The antibody Fv studied here covered a face of bacterial ribosome-binding factor A made of charged and polar helices, a loop, and the edge of the neighbouring strands. The structures and every shift in binding came from computation, and none was checked by experiment.

Target: MLDYKRTDRIGALMQREISDILQRQIKDPRVGFCTVTHVEVSNDLRHAKVRVSIMGDENQRQNSMAGLKNAAGFIRREIGQRLSLRYTPEIRFIRDKSVDYILTVDKLLKEIETEYGKGARVKKLY

Starting Fv: VH: EVQLQQFGAELVKPGASVKISCKASGYTFTSYIMDWVKQSHGKSLEWIGDIPIVVDSTVYNQKFKGKATLTVDKSSSTAYMELRSLTSEDTAIYYCARVQNMRMDHWGQGTSVTVSS VL: DIVMTQSPSSLSVSAGEKVTMSCKSSQSLLSPDKKNNFLAWYQQKPGQPPKLLISGASTRASGVPDRFTGSGSGTDFTLTISSVQAEDLAVYYCQNSRRSPYTFGAGTKLELK

Backbone model:
Amino acid sequence: MLDYKRTDRIGALMQREISDILQRQIKDPRVGFCTVTHVEVSNDLRHAKVRVSIMGDENQRQNSMAGLKNAAGFIRREIGQRLSLRYTPEIRFIRDKSVDYILTVDKLLKEIETEYGKGARVKKLY
Amino acid sequence: EVQLQQFGAELVKPGASVKISCKASGYTFTSYIMDWVKQSHGKSLEWIGDIPIVVDSTVYNQKFKGKATLTVDKSSSTAYMELRSLTSEDTAIYYCARVQNMRMDHWGQGTSVTVSS
Amino acid sequence: DIVMTQSPSSLSVSAGEKVTMSCKSSQSLLSPDKKNNFLAWYQQKPGQPPKLLISGASTRASGVPDRFTGSGSGTDFTLTISSVQAEDLAVYYCQNSRRSPYTFGAGTKLELK
């Protein structure tokens, strides 16, 4: 009970900081538009699984995953400095395919808006 | 393409509060962090803070703690900034913004807040 | 907080001239691996929001003309416009993108004679 609250809090902090680093500090041209959807930290705080959703076709997604893997060391060091962690979890990026479905739904809603005019309202699924 | 829509002007009395909106639209989902920036009377830009859309963990510039409150409404893709206890020093243009992958940025057109008696 | 100092506060030049403006940070903006400088330059034309010109000290944003060049490292940075055009009339801001608060300089205003 108590340990899961600590890992959940660290995961949320890491999600925020990794998102900021990806937004401001990643130059690798292979890394396209990606979103950190969740960070799961192991109970011993040594490992973090970082779920990312990536816009684009399968080649673009594979290139982004390769770029994120290449950047993992930099991101880990930056997280350690930002959060002042005694030990910073090792970072592994994992593709989150569930958001790909949301992108498909958003594309369909755009097509509906285009066909019926911009005044049509459709509920967002966020 | 992401667009950030802000409304242009608010005239408010000293001591009151104002809540500024920034509606995101477009077909992209690639950013969960919205920045807020103050610009006083054609002068320097001040970073107020940022808010992740998915995680309730906002970071503020210490100068704006207690003055600004950042929130989001996920269902409408709208970010909000509330400014409290307004004084003449709060008279400024307030922008919402997002920088994407170090090569692109999106800014709202700004909301002009004027505090006058 | 990282303090960003820009100079000069304004420049007045003729079209076609080369201009150089300075941005200095109170702390190093180098990445931990010393391969990147986390400094951004923004252009703000009258009546418009800011627009990203350069990130990482030297990387031009999408659609930015080649006449804009960013350089420098650590604490000393420069924005150069090789041949000023009429459309470049703006205020130019540097921003620390290394650590929050992501502070801005006071700006350099570019005017045409």

Numbering is sequential along each chain. H: and L: mark the heavy and light chains, and unprefixed residues belong to the target. Each trial was built on and compared with the template, the best design up to that point.

The first trial, H:p.Tyr27Leu/H:p.Tyr32Met, replaced CDR-H1 tyrosines that had no consistent contact with the target. The modelled interaction got stronger, and the variant became the template. H:Leu27 lay against Met55, while H:Met32 only grazed Gln23. The new nonpolar contact may have helped, though the mutations were not separated here.

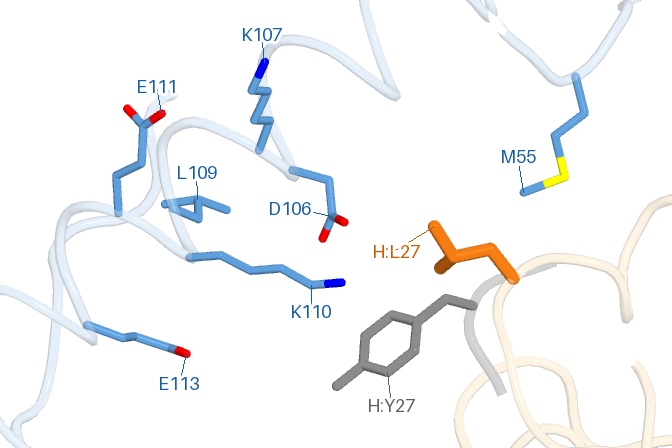
H:p.Tyr27Leu near Met55, Lys107 and Lys110, with the old side chain gray, the new one orange and target residues blue. Throughout, dashed lines are the polar contacts of just the one model drawn; the text goes by what most predictions agree on, which may be fewer bonds.

In H:p.Gln100Lys/L:p.Ser97Arg, the CDR-H3 glutamine had rested on Phe33, and the CDR-L3 serine had touched Arg24 and made a backbone hydrogen bond to Gln25. The variant was predicted to bind far worse and was dropped. It could not be placed reliably on the target. Added positive charge near Arg24 was one possible cause.

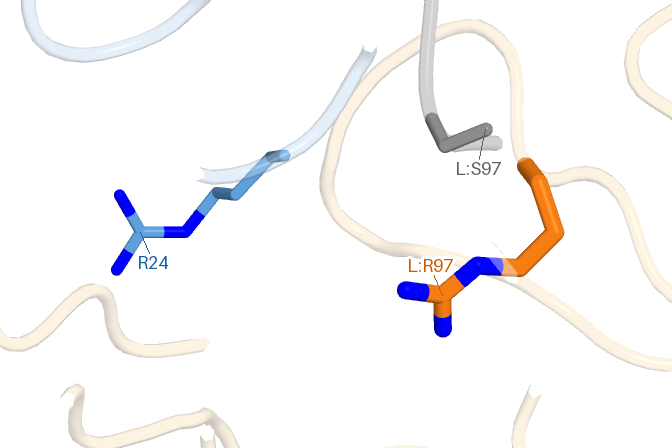
L:p.Ser97Arg beside Arg24.

H:p.Asp50Gly/H:p.Val55Phe altered CDR-H2, where the aspartate formed a salt bridge with Arg24, despite lying near Asp20, and the valine met Gln15. The modelled interaction became much weaker, so the template stayed. No dependable binding geometry emerged. Losing the salt bridge or crowding the site with phenylalanine could each have been responsible.

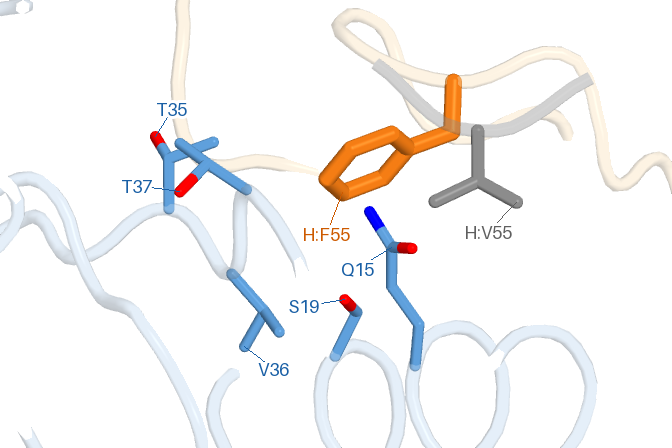
H:p.Val55Phe laid onto the earlier design's pose, near Gln15, Ser19 and Thr37.

Next came H:p.Ser31Tyr/L:p.Pro32Ser. The CDR-H1 serine had only brushed Gln23, Phe33, Cys34 and Thr35, and the CDR-L1 proline had leaned on Arg77 and Gln81. This pair was predicted to bind better and was carried forward. H:Tyr31 spread across Phe33, Cys34, Thr35, Ser53, Ile54, Met55 and Leu103, and hydrogen-bonded to the Ile54 backbone. L:Ser32 kept proline's contacts and added hydrogen bonds to Glu78. Both fuller coverage of the strands and better polar pairing with the helix plausibly contributed.

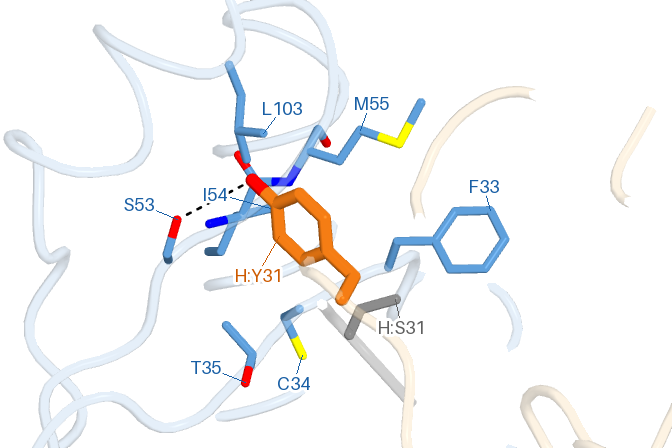
H:p.Ser31Tyr among Phe33, Thr35, Ile54, Met55 and Leu103.

H:p.Thr30Asn/L:p.Tyr102Asn replaced a CDR-H1 threonine touching Leu103 and a CDR-L3 tyrosine that lay against Asp20 and Arg24, hydrogen-bonding to the former. Predicted binding was worse, and the pair was discarded. H:Asn30 scarcely reached Thr35 and Leu103, and L:Asn102 only skimmed Arg24. Asparagine was probably too short to stand in for tyrosine and too polar to suit Leu103.

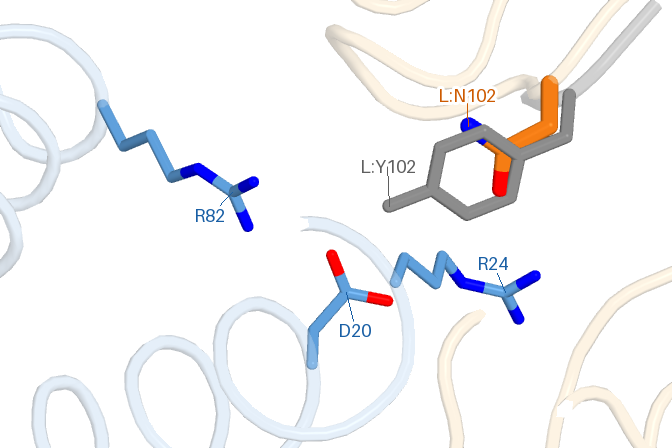
L:p.Tyr102Asn near Asp20, Arg24 and Arg82.

H:p.Thr28Asp changed a CDR-H1 residue seated on Phe33 and Met55. The modelled interaction got weaker, and threonine was retained. The aspartate kept only a faint contact with Met55, suggesting that a carboxylate, which favors water, was poorly suited to this nonpolar patch.

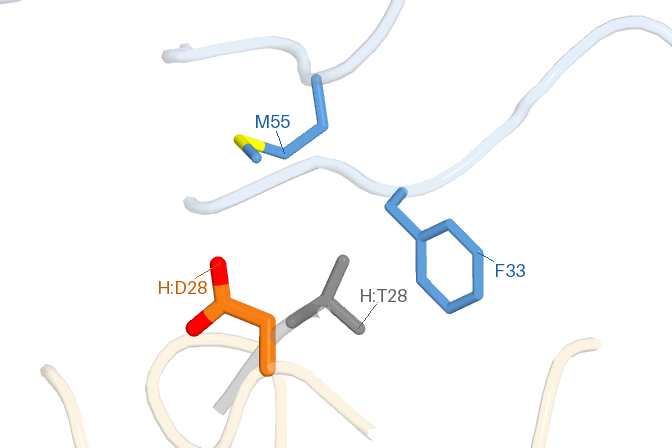
H:p.Thr28Asp beside Phe33 and Met55.

L:p.Asp33Phe/L:p.Arg98Lys involved residues facing the same helix. The CDR-L1 aspartate touched Phe74 and formed a salt bridge with Arg77. The CDR-L3 arginine paired with Glu78, hydrogen-bonded to Gln81 and bound Gln25 through its backbone. The variant was predicted to bind worse and was not kept. L:Phe33 settled on Gly73, Phe74 and Arg77, while L:Lys98 retained only the backbone bond. The extra packing, and a new salt bridge from L:Arg99 to Glu78, apparently did not repay the lost polar contacts.

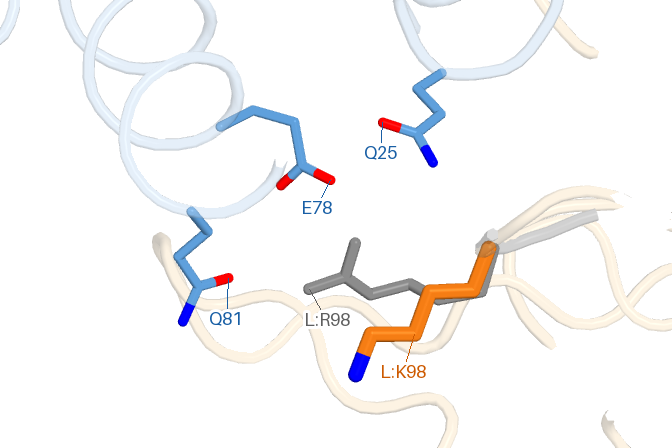
L:p.Arg98Lys near Gln25, Glu78 and Gln81.

With H:p.Tyr31Phe/H:p.Ile33Phe, the mutations fell on the tyrosine covering the strands and a CDR-H1 isoleucine touching Ser19 and Gln23. The modelled interaction was essentially unchanged, as was the template. Both phenylalanines kept their predecessors' packing partners, but the hydrogen bonds to Ile54 and Gln23 disappeared. The tyrosine hydroxyl therefore seemed dispensable in this combination.

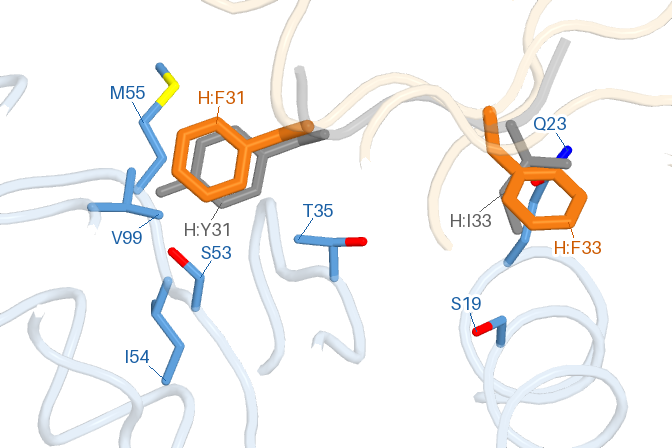
H:p.Tyr31Phe/H:p.Ile33Phe with Ser19, Gln23, Thr35, Ile54 and Met55.

H:p.Gly26Tyr/H:p.Tyr31Ile replaced the same tyrosine along with a CDR-H1 glycine that had no lasting target contact. The variant was predicted to bind about as well, and the template stood. H:Tyr26 reached Lys110, whereas H:Ile31 touched only Thr35 and H:Thr30 lost Leu103. The new contact may have offset the losses, or the broad footprint of H:Tyr31 may have mattered less than it appeared to.

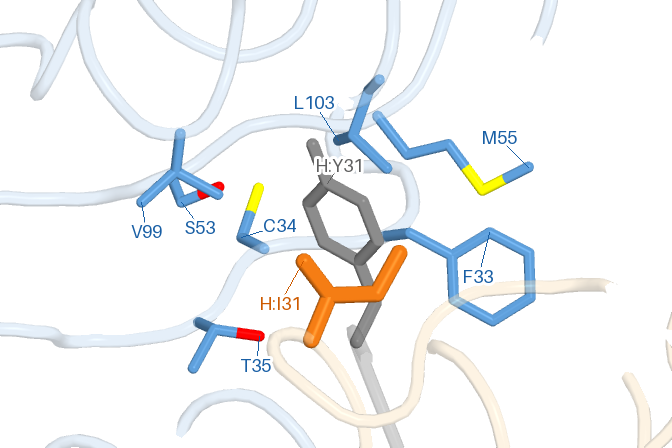
H:p.Tyr31Ile near Phe33, Thr35, Met55 and Leu103.

H:p.Ser57Ala removed the hydroxyl from a CDR-H2 residue lying against Arg16. Predicted binding hardly moved, and serine stayed. Alanine made the same contact, so the hydroxyl probably added little.

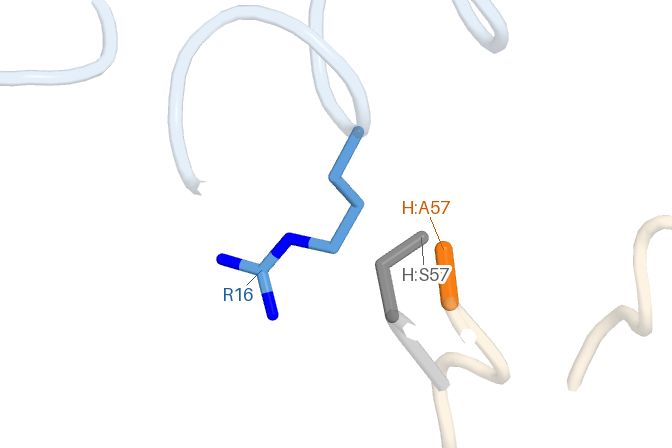
H:p.Ser57Ala beside Arg16.

H:p.Val55His returned to the valine beside Gln15. The modelled interaction got stronger, making this the template. Histidine kept the Gln15 contact and added a hydrogen bond to Ser19. A ring able to hydrogen-bond likely suited these polar surroundings better than a purely nonpolar side chain.

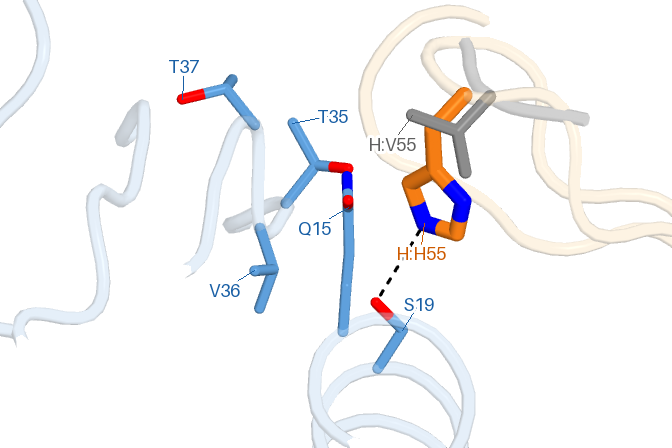
H:p.Val55His near Gln15, Ser19, Val36 and Thr37.

H:p.Tyr31Leu/L:p.Tyr102Asp exchanged the heavy-chain tyrosine on the strands and the light-chain tyrosine on Asp20 and Arg24. The variant was predicted to bind far worse and was set aside. No trustworthy pose was obtained. Since H:Tyr31 had been replaced before without a net penalty, suspicion fell more on L:Asp102, which would remove a ring and bring negative charge toward Asp20. Neither mutation was tested alone.

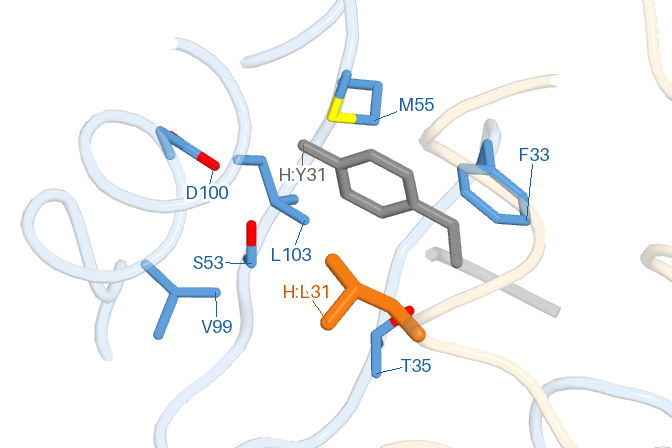
H:p.Tyr31Leu near Phe33, Thr35, Met55 and Leu103.

In H:p.Thr28Ala/H:p.Pro52Met, the threonine had sat on Phe33 and Met55, and the CDR-H2 proline had made no persistent contact. The pair was predicted to bind better and became the template. H:Ala28 kept both partners, and H:Met52 reached Gln15 and Arg16, perhaps filling space along their side chains. Other contacts shifted: H:His55 traded its Ser19 bond for contact with Thr37, H:Tyr31 bonded to Ser53, L:Ser32 bonded to Gln81, and L:Arg98 lost its Glu78 salt bridge. The gain could not be assigned to either mutation.

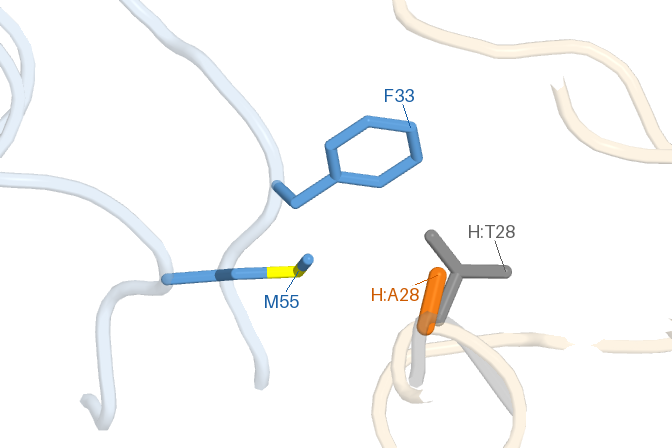
H:p.Thr28Ala beside Phe33 and Met55.

H:p.Ile33Phe was then tried alone, replacing the isoleucine on Ser19 and Gln23. The modelled interaction held about level, and the mutation was not adopted. The ring additionally touched Arg16 and Asp20, but this wider contact with charged residues brought no evident benefit.

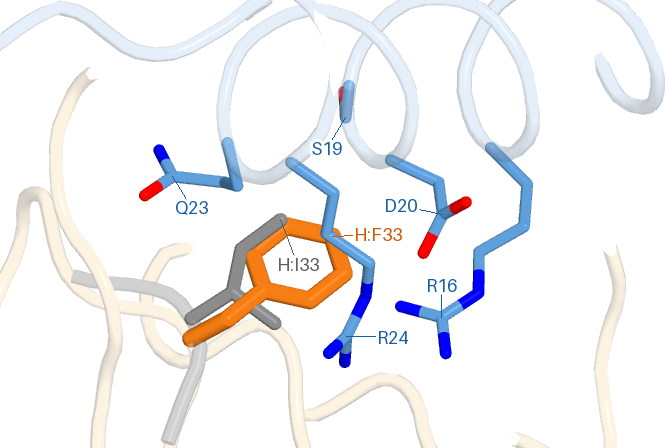
H:p.Ile33Phe near Arg16, Ser19, Asp20 and Gln23.

H:p.Leu27Tyr restored the original residue where leucine now rested on Lys107. The reversion was predicted to bind worse, so leucine stayed. Tyrosine again found no stable contact. Elsewhere, H:Met32 and H:Met52 gained contacts, but the bonds from H:Asn101 to the Val31 backbone and from L:Ser32 to Gln81 were lost. Leucine appeared to earn its place by reaching the target, and perhaps by shaping the loop.

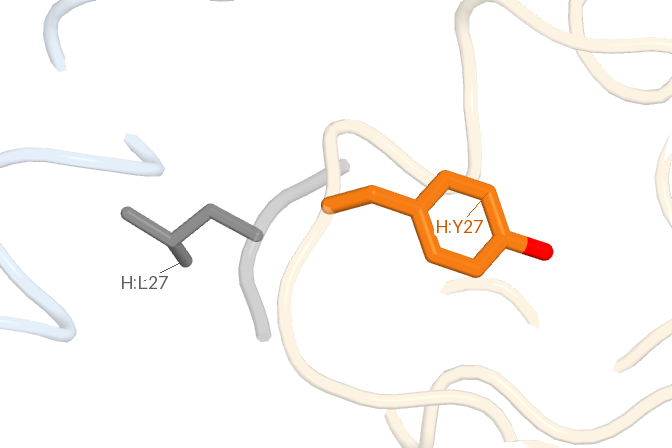
H:p.Leu27Tyr with the old binder laid onto the new pose, and no target residue close enough to draw.

The best design carried H:p.Tyr27Leu/H:p.Thr28Ala/H:p.Ser31Tyr/H:p.Tyr32Met/H:p.Pro52Met/H:p.Val55His/L:p.Pro32Ser. It was predicted to bind far better than the starting Fv, with a confidently modelled interface.

Final Fv: VH: EVQLQQFGAELVKPGASVKISCKASGLAFTYMIMDWVKQSHGKSLEWIGDIMIVHDSTVYNQKFKGKATLTVDKSSSTAYMELRSLTSEDTAIYYCARVQNMRMDHWGQGTSVTVSS VL: DIVMTQSPSSLSVSAGEKVTMSCKSSQSLLSSDKKNNFLAWYQQKPGQPPKLLISGASTRASGVPDRFTGSGSGTDFTLTISSVQAEDLAVYYCQNSRRSPYTFGAGTKLELK

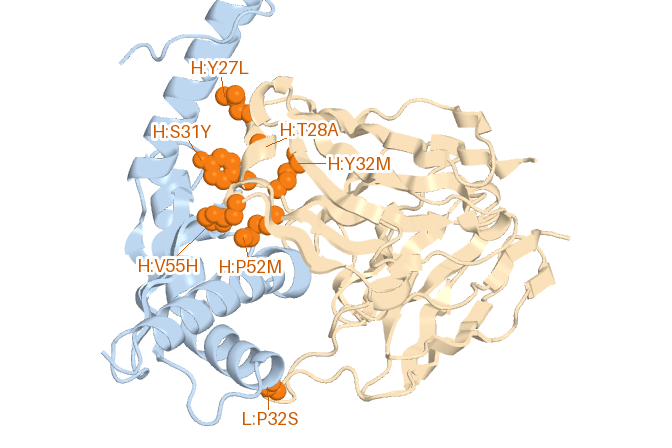
The final complex, with the target pale blue, the binder pale orange and side chains that differ from the start as orange spheres.

Overall, the predictions favored uncharged CDR-H1 side chains over Phe33, Met55 and the adjoining helix: leucine at H:27 and a small residue at H:28. Tyrosine at H:31 covered the strands broadly, though it was replaceable in some combinations. Near Gln15 and Arg16, they favored hydrogen-bonding histidine at H:55, which finally engaged the Val36 and Thr37 backbones, and methionine at H:52 in company with H:Ala28. Around Asp20 and Arg24, the best design kept L:Tyr102 and the salt bridges from H:Asp35 and H:Asp50. On the helix bearing Arg77 and Glu78, the predictions favored polar partners such as L:Ser32 and L:Asp33.

The clearest thing to avoid was aspartate at H:28. With less certainty, because these came in pairs, the predictions also disfavored shrinking L:Tyr102, removing H:Asp50, adding positive charge at H:100 and L:97, and replacing L:Asp33 and L:Arg98. Extra bulk at H:33 and loss of the H:57 hydroxyl offered no predicted gain.